Designing a minibinder for a thioredoxin-like protein

The target is a thioredoxin-like fold domain-containing protein from Nitrospirota, possibly one domain of the whole: MAIKRKIEIFTAGCPLCDAAIQLVNEIACPRCEVSVLDLREKGAMARARAIGVVSTPTVAADGRIIDCCKRGEVDRAALAAAGVGQP

The starting binder has 71 residues: SEGDIEYLGRITIEQMLSGPDREELSKLSEDEMREVFRRRMRRQFAKVGPISDERIEEFWEEFKREWRERQ

The target site combines helical residues (Leu16, Met45, Ala48, Arg49) with loops at positions 12–15, 39–41, 53–56 and 70–72. Initially, the binder's first helix lies against target Leu39, Met45 and their neighbors, while its third reaches target Arg40 and Glu41. Nothing here was made or tested in a laboratory: all structures and outcomes are computed.

Every substitution is in the binder. Each mutant is built from and compared with the reference, the best design so far.

1. What does Tyr7Arg do in the first helix? Prediction: The mutant scores level with the reference and is not kept. Tyrosine rests against target Leu39, Met45, Ala48 and Arg49 and hydrogen-bonds to the target's Val53 backbone. Arginine loses Leu39 and Ala48 but preserves the rest, suggesting that a long hydrogen-bond donor can stand in for the ring.

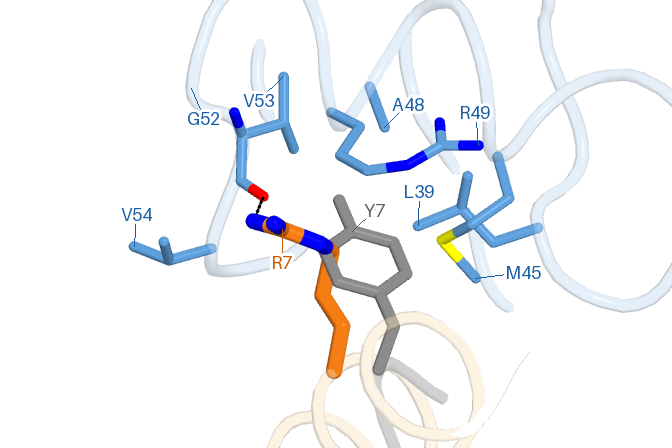
Tyr7Arg near target Met45, Arg49 and Val53, with the old side chain gray, the new one orange and target residues blue. Here and below, any dashes link polar atoms that lie close in one sampled model; the text follows the consensus of the predictions, so the two can differ.

2. How does Gly19Lys, in the loop after the first helix, fare? Prediction: The modelled interface improves, and this mutant becomes the reference. Neither residue touches the target consistently, so contacts do not explain the gain. Replacing flexible glycine may help settle the loop.

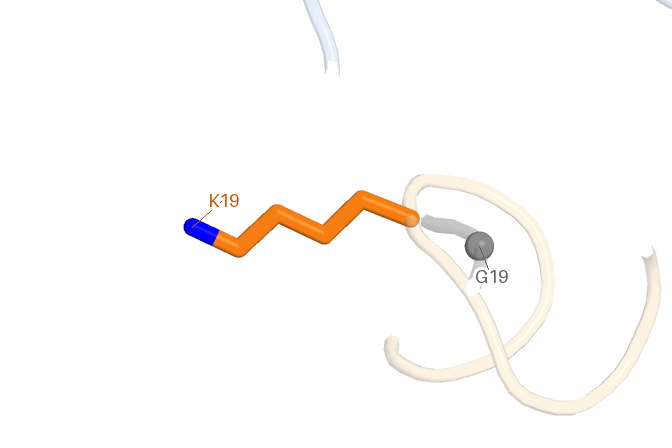
Gly19Lys, with no target residue near enough to draw.

3. What follows from Gln44Glu in the third helix? Prediction: The mutant is less likely to bind, by the model, and is dropped. Both residues lie against target Arg40, and the added negative charge yields no salt bridge. The contacts leave the loss unexplained, though burying a carboxylate in place of an amide could be costly.

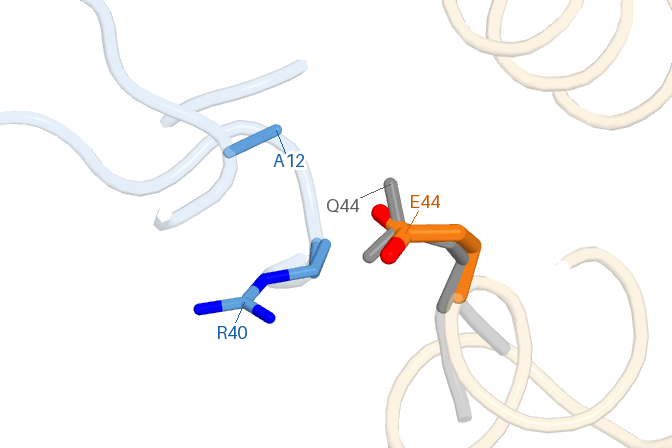
Gln44Glu beside target Ala12 and Arg40.

4. What is the effect of Lys47Arg, also in the third helix? Prediction: The modelled interface is about as good as before, so lysine stays. Arginine retains the salt bridge to target Glu41 and adds one to Asp38, but it stops packing against Glu41 and approaches the target's positive Arg40. Attraction and repulsion may cancel.

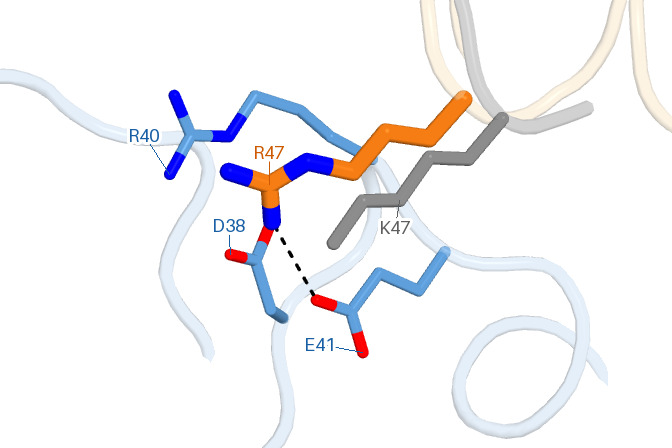
Lys47Arg with target Asp38, Arg40 and Glu41.

5. How does Ser18Gln+Asp21Leu, in the loop and second helix, compare? Prediction: It scores above the reference and replaces it. Neither original residue has a lasting target contact. Gln18 now grazes target Ser55 and Thr56, while Leu21 and the binder's Pro20 settle against target Pro15. Binder Gln15 and Arg40 gain hydrogen bonds to the backbones of target Ala12 and Gly13, respectively. Leucine plausibly suits the nonpolar proline ring better than aspartate, but the two substitutions cannot be credited separately.

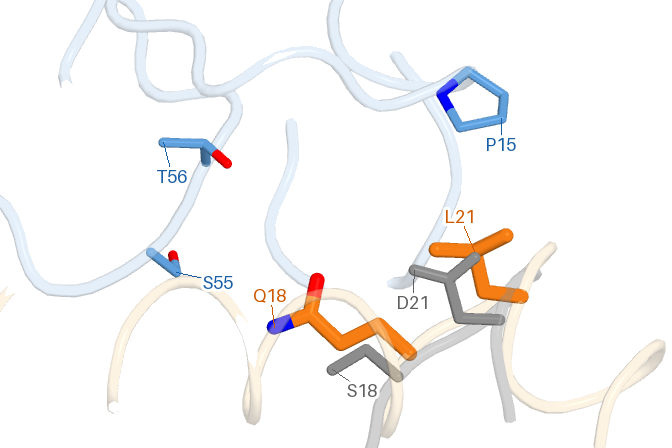
Ser18Gln+Asp21Leu with target Pro15, Ser55 and Thr56.

6. What happens with Ile11Met+Pro20Ile+Arg40Thr, spread over three helices? Prediction: The modelled interface deteriorates sharply, and the mutant is discarded. The model cannot place it reliably on the target. In the reference, Ile11 fits against target Leu39, Val54 and Ser55, Pro20 meets target Pro15, and binder Arg40 hydrogen-bonds to the target's Gly13 backbone. Threonine is probably too short for that bond, but any of the substitutions could be responsible.

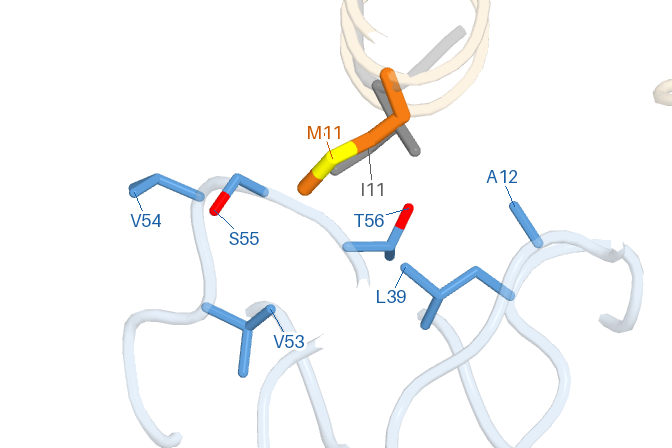
The Ile11Met substitution near target Leu39, Val54 and Ser55.

7. Where does Tyr7Phe+Leu21Ala+Lys47Arg stand? Prediction: It scores below the reference and is set aside. Phe7 keeps the ring's packing and reaches target Leu39, but without a hydroxyl it loses the bond to target Val53. Ala21 falls short of target Pro15, which binder Pro20 also leaves. Arg47 again bridges target Asp38 and Glu41. Since Lys47Arg alone was neutral, the other substitutions are the likelier causes.

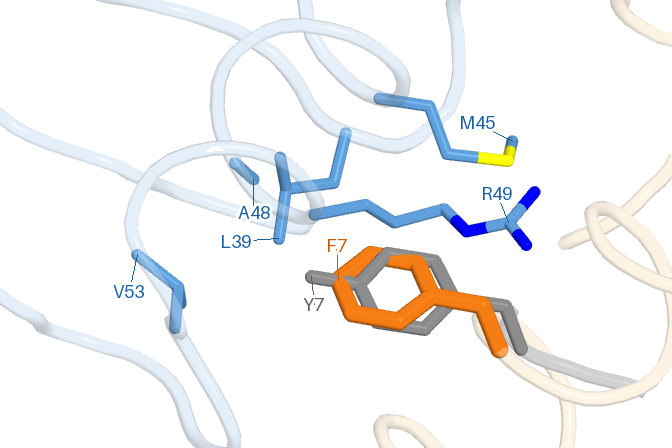
The Tyr7Phe substitution with target Leu39, Met45, Ala48, Arg49 and Val53.

8. What comes of Tyr7Glu+Ile11Val+Gln44Arg? Prediction: The combination is computed to be highly unfavorable and is not kept. No dependable bound arrangement emerges. Glu7 puts a charge where a ring covered target Met45 and Ala48, and Val11 offers less bulk toward target Leu39 and Val54. Arg44 replaces a glutamine that hydrogen-bonds to the target's Ala12 backbone, and might repel target Arg40. Their separate effects are unknown.

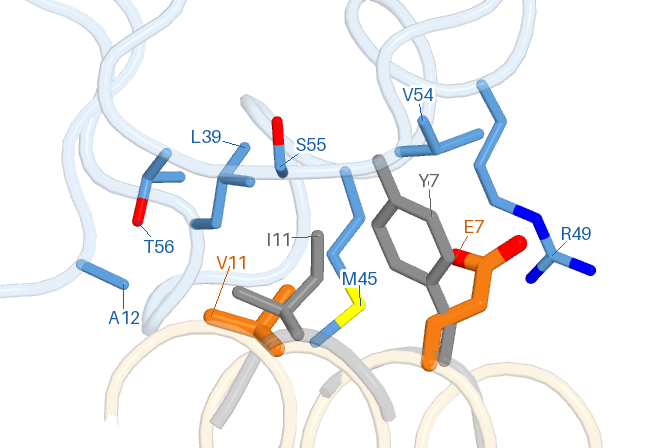
Tyr7Glu+Ile11Val, overlaid on the reference's pose, near target Leu39, Met45, Arg49 and Val54.

9. How does the model treat Leu8Glu+Leu21Met+Lys47Ile? Prediction: This mutant is far less likely to bind, by the model, and the reference stands. Its position on the target is uncertain. In the reference, Leu8 nestles among target Leu39, Arg40 and Met45, a largely nonpolar setting that probably suits glutamate poorly. Ile47 cannot keep the salt bridge to target Glu41, and Met21 alters the residue facing target Pro15, so the blame cannot be assigned to one.

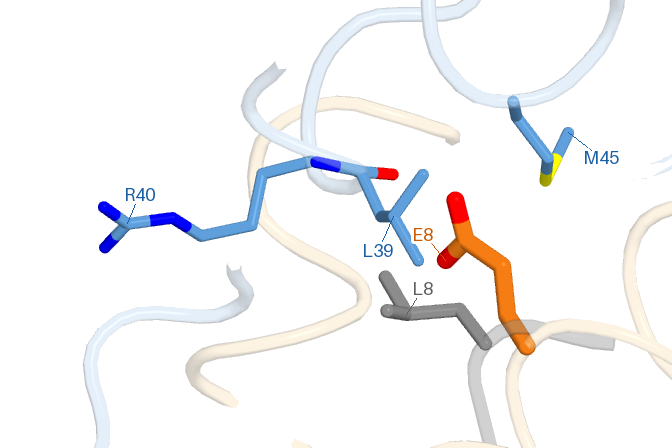
The Leu8Glu substitution with target Leu39, Arg40 and Met45.

10. What does Gln18Met+Lys19Leu+Pro20Tyr do around the loop? Prediction: The modelled interface deteriorates, so none of these is carried forward. Position 18 trades light contact with target Ser55 and Thr56 for equally light contact with Leu16 and Gly72. Lys19 had skimmed target Leu16, Arg71 and Gly72, whereas Leu19 lies on Pro15. Tyr20 and binder Leu21 both lose that proline, suggesting that the loop rearranges at their expense.

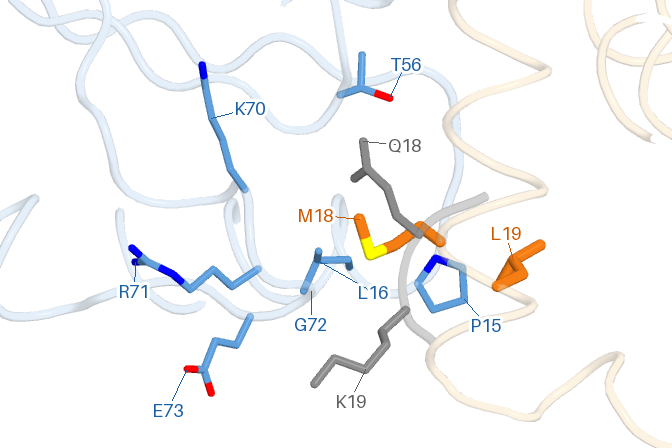
Gln18Met+Lys19Leu near target Pro15, Leu16, Thr56, Arg71 and Gly72.

11. What is the result of Thr12Val in the first helix? Prediction: The mutant scores far below the reference and is dropped. Neither residue holds a target contact, yet binder Gln15 loses target Cys14, Leu21 loses target Pro15, and binder Arg40 loses its bond to target Gly13. Valine is nearly threonine's shape, so the missing hydroxyl may help organize the binder itself.

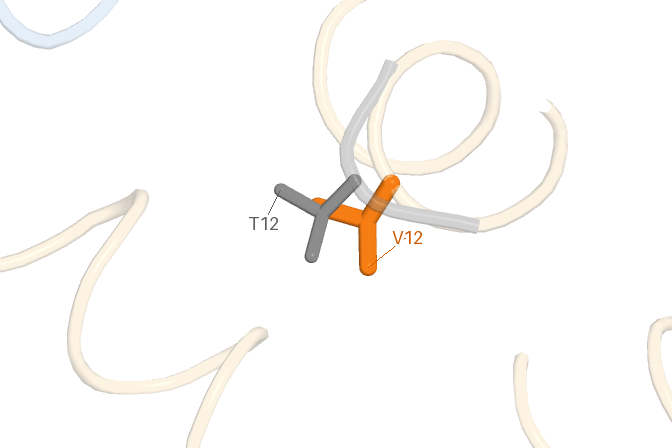
Thr12Val, with no target residue within drawing range.

12. How does Lys47Arg alone fare on the present reference? Prediction: It is computed to be essentially neutral, and lysine remains. Arginine keeps both the packing and the salt bridge with target Glu41 and also pairs with Asp38. Its closeness to target Arg40 may again offset the benefit.

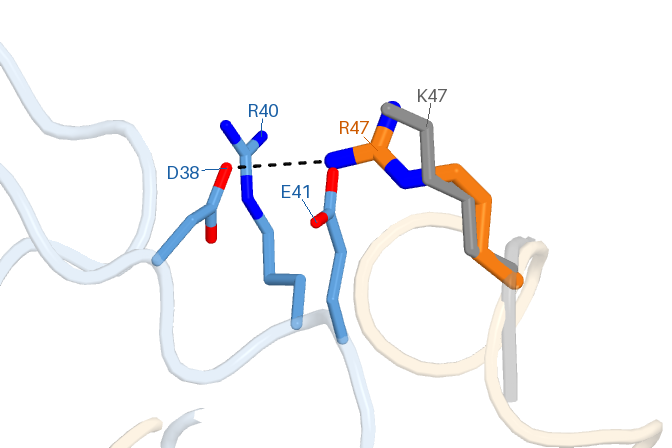
Lys47Arg beside target Asp38, Arg40 and Glu41.

13. What does Leu8Phe+Ile11Val+Gln15Val do along the first helix? Prediction: The modelled interface improves greatly, and the mutant becomes the reference. Phe8 keeps leucine's contacts with target Leu39, Arg40 and Met45 and extends to Ala12. Val11 retains target Leu39, Val54 and Ser55. Val15 gives up glutamine's hydrogen bonds to target Ala12 and Thr56 and its contact with Cys14, packing against Thr56 instead.

Nearby, binder Gln18 gains a hydrogen bond to target Ser55, Lys19 meets target Gly72, and Pro20 reaches target Leu16, although Lys47 packs less against target Glu41. A larger ring alongside smaller side chains may seat the helix better, but the gain belongs to the set.

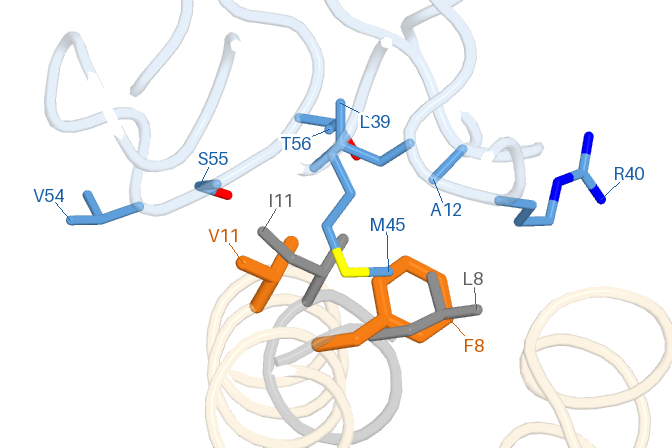
Leu8Phe+Ile11Val among target Ala12, Leu39, Arg40, Met45, Val54 and Ser55.

14. What happens when Lys19Gly restores the original loop residue? Prediction: The substitution is computed to be strongly unfavorable, so lysine stays. Contact with target Gly72 disappears, binder Pro20 and Leu21 come away from target Pro15, and binder Arg40 loses its bond to target Gly13. Together with mutant 2, this suggests that lysine helps position the whole segment.

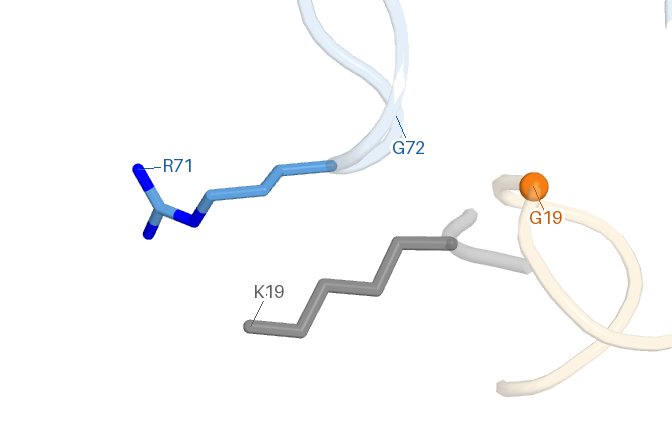
Lys19Gly near target Arg71 and Gly72.

15. How does Phe8Glu+Leu21Met compare? Prediction: It scores far below the reference and is discarded. The model finds no convincing placement. Glutamate replaces the ring lying against target Ala12, Leu39, Arg40 and Met45, while methionine replaces the leucine on target Pro15. Burying a charge seems the likelier problem, but mutant 9 also contains both Glu8 and Met21, so neither is isolated.

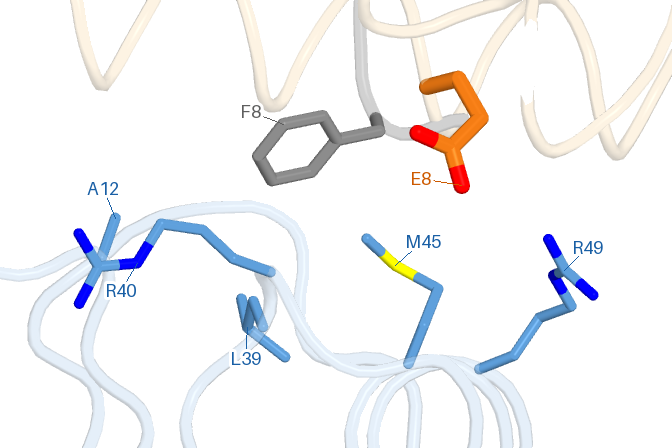
The Phe8Glu substitution with target Ala12, Leu39, Arg40 and Met45.

16. What follows from Thr12Val+Ser26Ala+Val36Ala, one in each helix? Prediction: Binding is much less likely, by the model, and the reference is retained. The mutant has no well-defined position on the target, although none of the replaced residues contacts it steadily. Thr12Val was damaging alone and may suffice here, with the alanines possibly disturbing the binder's fold further.

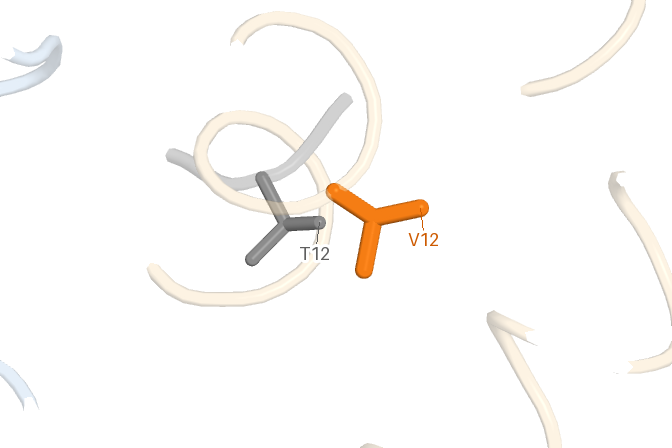
The Thr12Val substitution, with no target residue close enough to show.

The best design is mutant 13, which carries Leu8Phe+Ile11Val+Gln15Val+Ser18Gln+Gly19Lys+Asp21Leu. It scores far above the start, with a confidently predicted interface: SEGDIEYFGRVTIEVMLQKPLREELSKLSEDEMREVFRRRMRRQFAKVGPISDERIEEFWEEFKREWRERQ

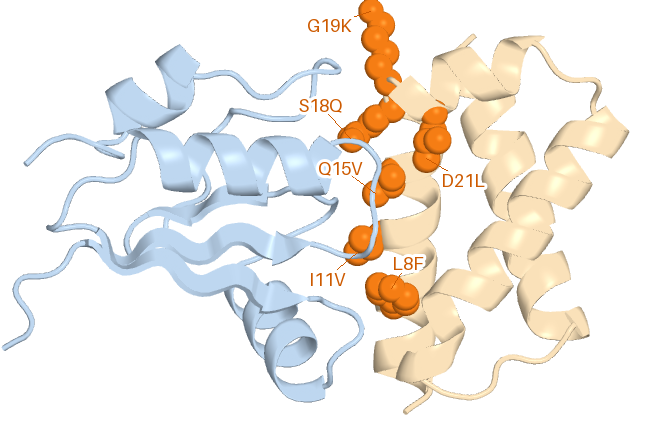
The final complex, with the target pale blue, the binder pale orange and side chains that differ from the start as orange spheres.

The predictions favor a largely nonpolar first helix covering the target's Leu39, Met45 and Val54–Thr56. On the binder, that means an aromatic ring at position 8, compact nonpolar side chains at 11 and 15 (a combination supported only as a set), and tyrosine or another long hydrogen-bond donor at 7 to reach the target's Val53 backbone. Beyond that helix, they favor Gln18 toward target Ser55, Lys19 toward target Gly72, and Pro20 and Leu21 against target Pro15.

Polar contacts complete the modelled interface: binder Asp4 pairs with target Arg49, binder Arg40 and Gln44 bond to the backbones of target Gly13 and Ala12, and lysine or arginine at 47 pairs with target Glu41. The predictions disfavor glycine at 19, glutamate at 44 and valine at 12, even though position 12 makes no steady target contact. Glutamate at 7 or 8 also looks worth avoiding, though it appears only alongside other substitutions.